User: The target is bacterial ammonia monooxygenase, possibly a single domain of it: MAKLMEIINGKTFSHIFFCPGCQCGHGVNVKPDNQAPVWTLVGTLDNPTVQPSIRVQSGNEHGPTVCHSFITDGKIQFLSDCTHALAGQTVELPDMDD

The starting antibody Fv, numbered sequentially along each chain: VH: QVQLVQSGAEVKKPGSSVKVSCKASGGTFSDMAISWVRQAPGQGLEWMGWIIPGLDITNYAQKFQGRVIITADESSNTAYMELNSLKSEDTAVYYCAKSYFKILSPGSFLFDNIFDIWGQGTMVTVSS VL: DIVLTQTPLSLPVSLGDQASISCRSSQSLLSSNGENYLHWYLQKPGQSPKLLIYKASNRFSGVPDRFSGSGSGTDFTLKISRVEAEDLGVYFCSQSGYMTTATFGAGTKLELK

All structures and binding effects here are computed predictions, not measurements.

What does heavy-chain L104P do?

Model: L104 sits in CDR-H3, but its contacts are unknown because the starting design has no reliable pose. The variant is about as likely to bind, by the model, and its placement stays uncertain.

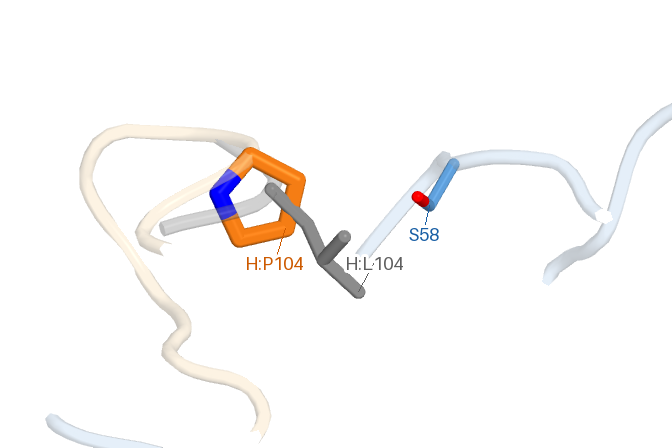
Heavy-chain L104P near target S58, with the old binder overlaid on the new pose, the old side chain gray, the new one orange and target residues blue. Only one of the repeated predictions is pictured each time, with dashes for its possible hydrogen bonds; the discussion ignores those that don't recur across predictions.

User: What about heavy-chain L55R with F109W?

Model: These hydrophobic residues lie in CDR-H2 and CDR-H3, with no known partners. The pair underperforms in silico. Either the added charge or the larger ring could be responsible.

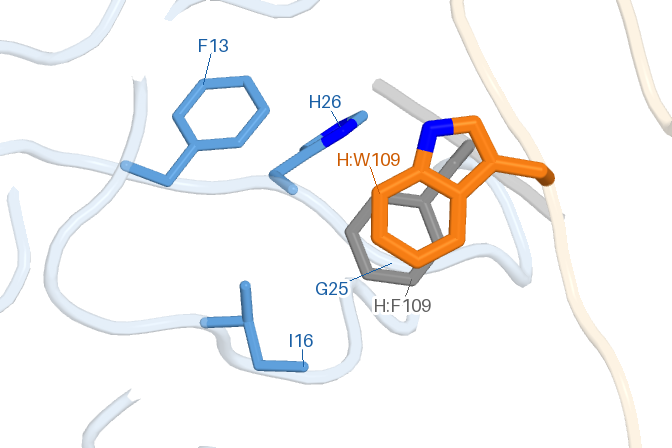
Heavy-chain F109W with target F13, I16, G25 and H26.

User: And light-chain N33S?

Model: N33 is in CDR-L1, its contacts also unresolved. Shortening this polar side chain leaves predicted binding about the same.

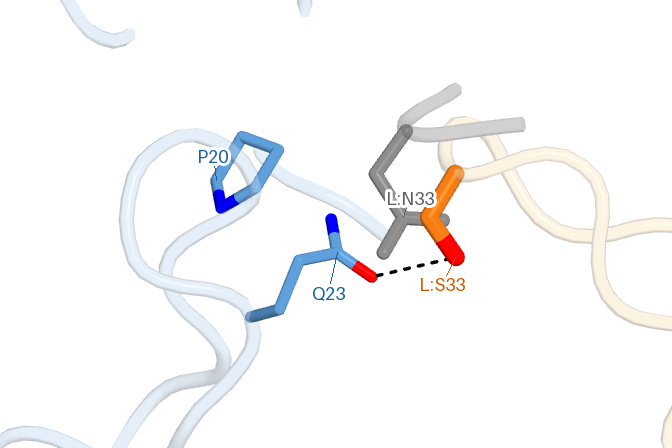
Light-chain N33S with target P20 and Q23.

User: What happens next door, with light-chain S32N?

Model: S32 has no established partner either. The variant is comparable by the score, and the larger amide brings no settled pose.

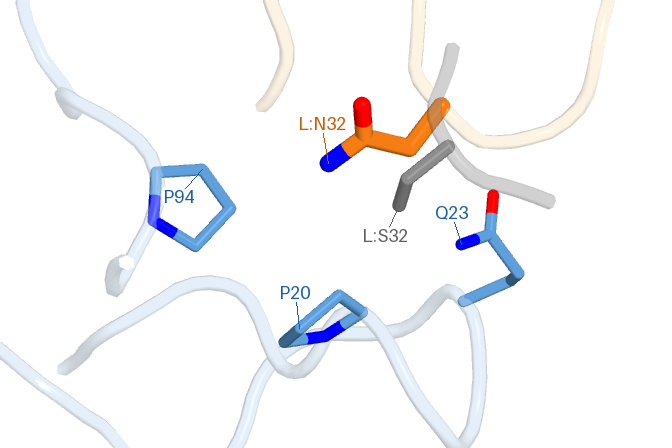
Light-chain S32N with target P20, Q23 and P94.

User: Suppose heavy-chain L104P is combined with light-chain Y98G?

Model: Neither L104 nor Y98, in CDR-L3, can be placed against the target. Expected affinity is essentially unchanged, though removing a ring from an uncertain complex says little about its value.

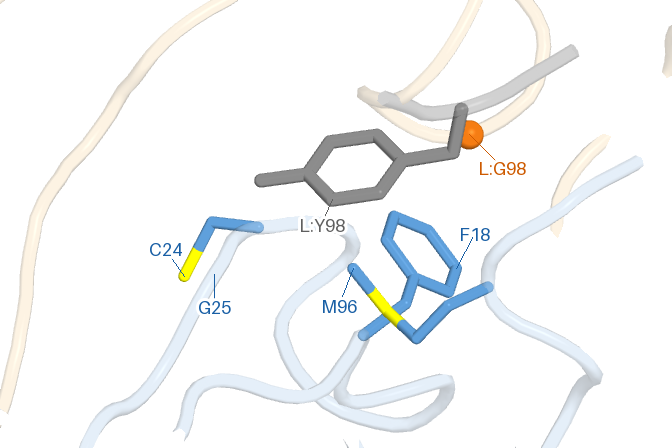
Light-chain Y98G with target F18, C24, G25 and M96.

User: How about heavy-chain G107N with light-chain Y98E?

Model: G107 is in CDR-H3, and like Y98 it has no defined contacts. Adding an amide and an acid yields a tie in silico, so the starting sequence remains the working design.

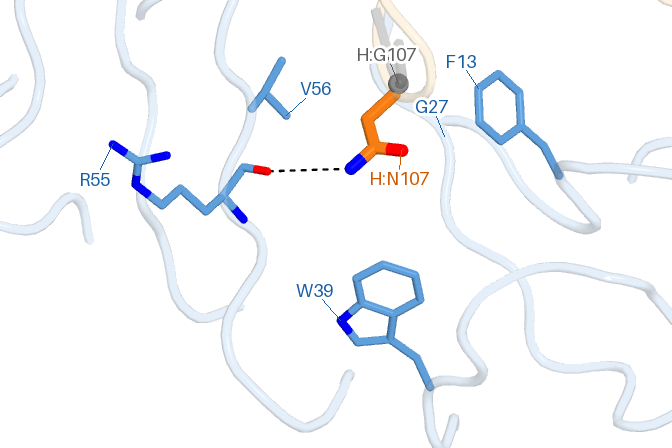
Heavy-chain G107N with target F13, G27, W39, R55 and V56.

User: What does heavy-chain F109Y do?

Model: What F109 touches is unresolved. The mutation is predicted to weaken binding. Only a hydroxyl is added, which suggests a site intolerant of extra size or polarity.

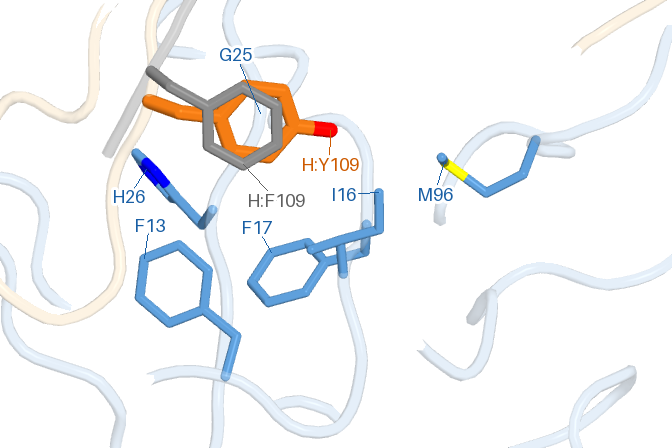
Heavy-chain F109Y with target F13, I16, G25 and H26.

User: And heavy-chain I57T?

Model: I57 lies in CDR-H2, with no dependable contacts. The smaller, more polar threonine performs about equally in silico, and the pose remains unclear.

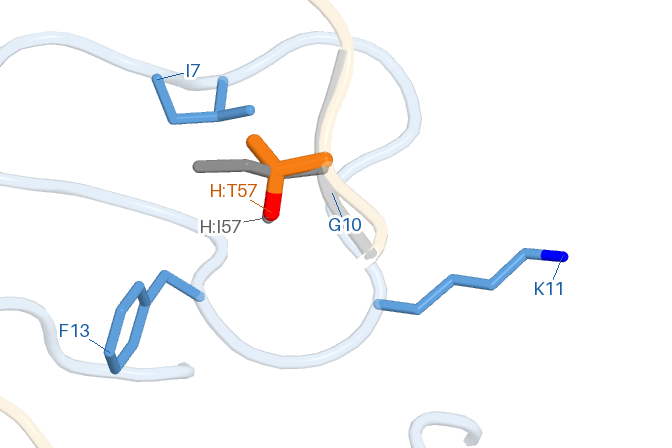
Heavy-chain I57T near target I7, G10, K11 and F13, with the old binder overlaid on the new pose.

User: What about heavy-chain F109R with light-chain T100I?

Model: T100 is in CDR-L3, and neither residue has known partners. This variant is inferior by the score. Trading a ring for a charge may be costly, but the two effects cannot be separated.

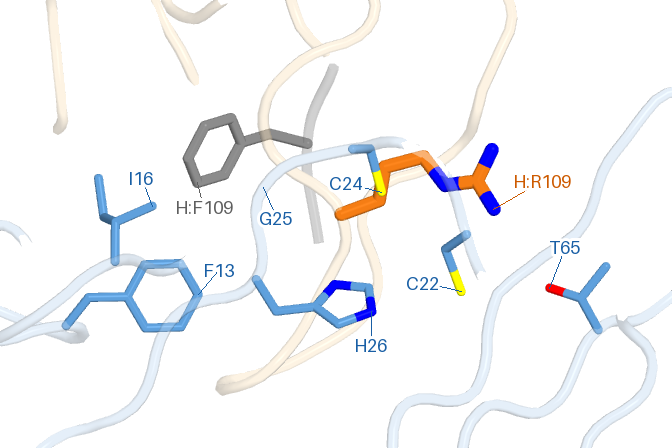
Heavy-chain F109R with target F13, I16, C24, G25 and H26.

User: And heavy-chain F109Q?

Model: The phenylalanine's surroundings are still undefined. Glutamine is expected to reduce affinity. Every replacement so far loses ground, alone or paired, hinting that a compact, nonpolar ring suits this position.

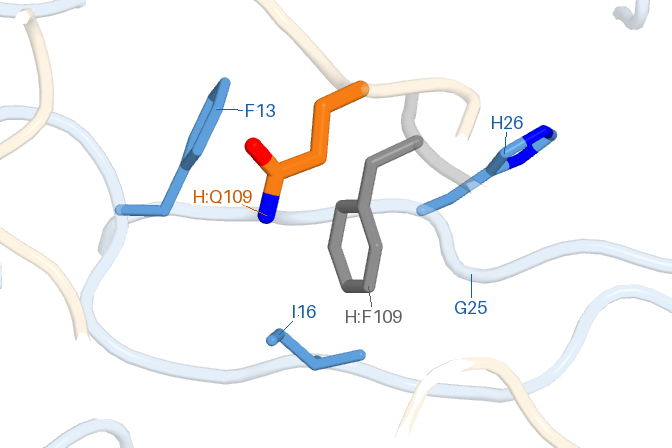
Heavy-chain F109Q with target F13, I16, G25 and H26.

User: What does heavy-chain G107Q do?

Model: G107 has no side chain and no assignable contacts. The variant outperforms the start in silico and becomes the working design.

A credible pose now appears. The Q107 backbone hydrogen-bonds to target H26 and to the backbone of target G27, and the residue rests against target G27 and W39. Its side chain may supply packing while restraining a flexible loop. Asparagine may be too short to do the same, although it was tried only alongside light-chain Y98E.

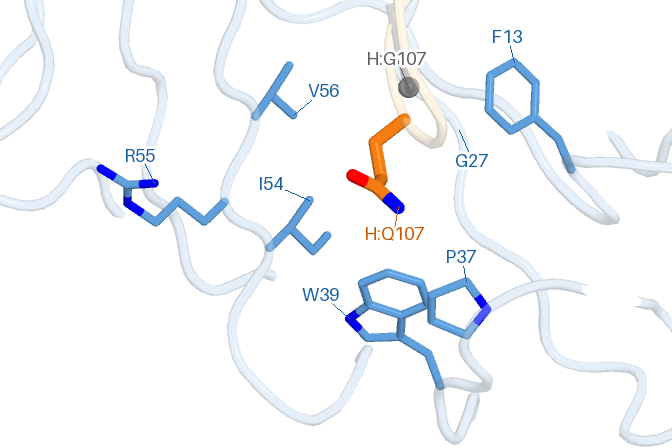
Heavy-chain G107Q with target F13, G27, W39 and V56.

User: How does heavy-chain Y100F fare?

Model: Y100, in CDR-H3, makes no consistent contact with the target. The mutation is predicted to strengthen binding and joins the working design.

F100 also stays clear of the target. Elsewhere, heavy-chain Q107 and L110 now pack against target F13 and C24 respectively, and light-chain M99 meets target M96. A close approach of like charges, light-chain D1 and target D98, disappears. Removing the hydroxyl may help indirectly, by changing how the loop sits.

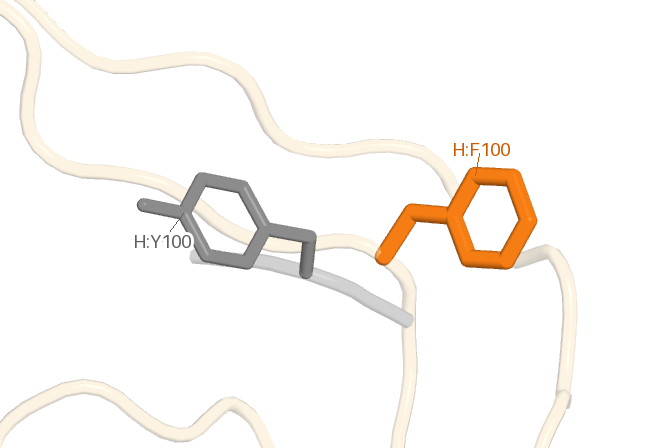
Heavy-chain Y100F, with no target residue near enough to draw.

User: What if heavy-chain Q107G restores the glycine?

Model: Q107 now lies against target F13 and V56, and both its backbone and side chain hydrogen-bond to the target G27 backbone. The reversion is less likely to bind, by the model, so glutamine stays.

Glycine still makes backbone hydrogen bonds to target H26 and G27, and heavy-chain S105 gains contact with target S58. The side-chain packing and bond are lost, however, suggesting that glutamine contributes more than backbone pairing.

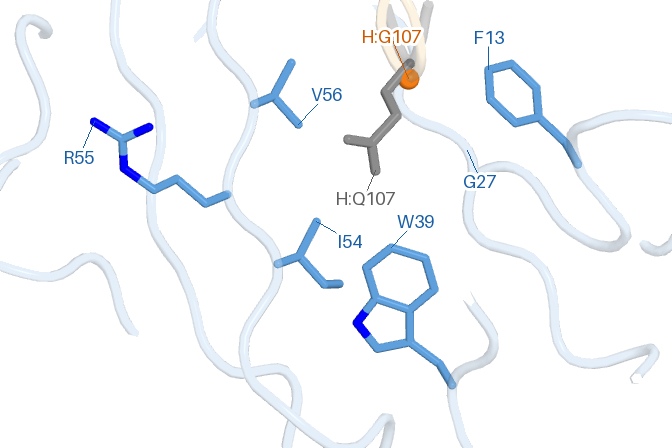
Heavy-chain Q107G with target F13, G27, W39 and V56.

User: What about light-chain Y37R with G97Y?

Model: Y37, in CDR-L1, only grazes target Q23, and G97, in CDR-L3, has no lasting target contact. The pair is far superior by the score, and both mutations enter the working design.

R37 still just brushes target Q23, and Y97 gains no steady partner. Instead, heavy-chain I57 and S105 pack against target I16 and S58 respectively, and the light-chain D1 backbone bonds to target D98. Heavy-chain Q107 loses target F13, light-chain Y98 loses target F18, and light-chain T101 loses its bond to target D98. The loops may be repositioned, but these contacts don't explain so large a gain, and neither mutation can be credited alone.

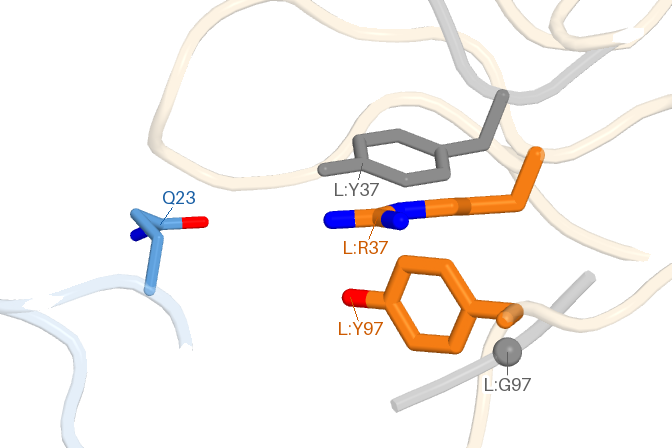
Light-chain Y37R and G97Y with target Q23.

User: And heavy-chain P106T?

Model: P106, in CDR-H3, makes only glancing contact with target F13. Predicted binding is about level, so the working design keeps proline. Threonine merely skims target T12 and F13, consistent with a tolerant position at the edge.

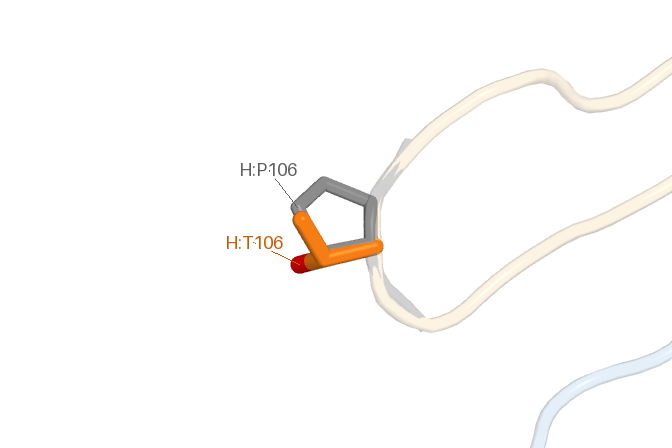
Heavy-chain P106T, with no target residue near enough to draw.

User: What does heavy-chain L104E do?

Model: L104 now packs against target C24, and its backbone hydrogen-bonds to target S58. The variant underperforms in silico and is dropped.

Glutamate keeps the backbone bond but loses the packing, and the light-chain I2 backbone loses its bond to target D98. A charged side chain probably suits the cysteine's surface poorly. Proline, also nonpolar, made no difference earlier, though that was without a reliable pose.

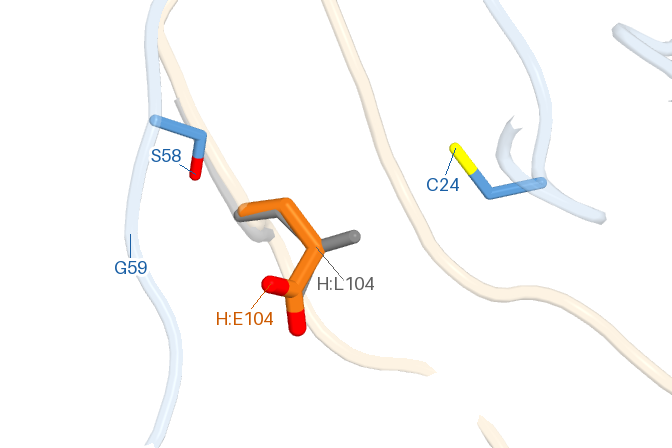
Heavy-chain L104E with target C24, S58 and G59.

User: Which design comes out best overall?

Model: The one carrying heavy-chain Y100F and G107Q with light-chain Y37R and G97Y. It is far more likely to bind than the start, by the model, and its predicted interface is well defined: VH: QVQLVQSGAEVKKPGSSVKVSCKASGGTFSDMAISWVRQAPGQGLEWMGWIIPGLDITNYAQKFQGRVIITADESSNTAYMELNSLKSEDTAVYYCAKSFFKILSPQSFLFDNIFDIWGQGTMVTVSS VL: DIVLTQTPLSLPVSLGDQASISCRSSQSLLSSNGENRLHWYLQKPGQSPKLLIYKASNRFSGVPDRFSGSGSGTDFTLKISRVEAEDLGVYFCSQSYYMTTATFGAGTKLELK

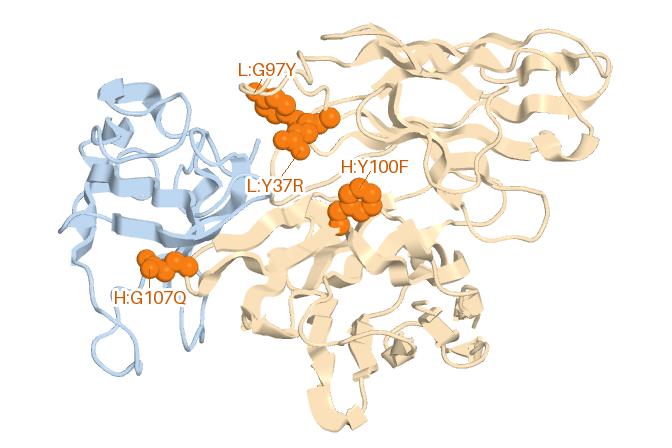
The final complex, with the target pale blue, the binder pale orange and the side chains that differ from the start as orange spheres.

User: What does this target want from a binder?

Model: The predictions favor a CDR-H3 that pairs with the target's strand backbone at G25 and G27 and packs around it. At heavy-chain 109 they favor phenylalanine, which covers target F13, I16 and G25. At heavy-chain 107 they favor glutamine, reaching target V56, and at heavy-chain 104 a nonpolar residue such as leucine against target C24. Heavy-chain L55 and I57 extend the hydrophobic contact over target F13, I7 and I16.

Light-chain S32 and N33 hydrogen-bond to target Q23, while light-chain Y98, M99 and T100 cover target F18 and the tail from D95 to D98. These positions and heavy-chain 55 and 57 were not varied after a pose emerged, so their preferences are less certain.

Residues with little direct contact matter too: the predictions favor heavy-chain F100 and the light-chain R37 and Y97 pair. They argue against larger or more polar residues at heavy-chain 109, glycine at heavy-chain 107 and glutamate at heavy-chain 104.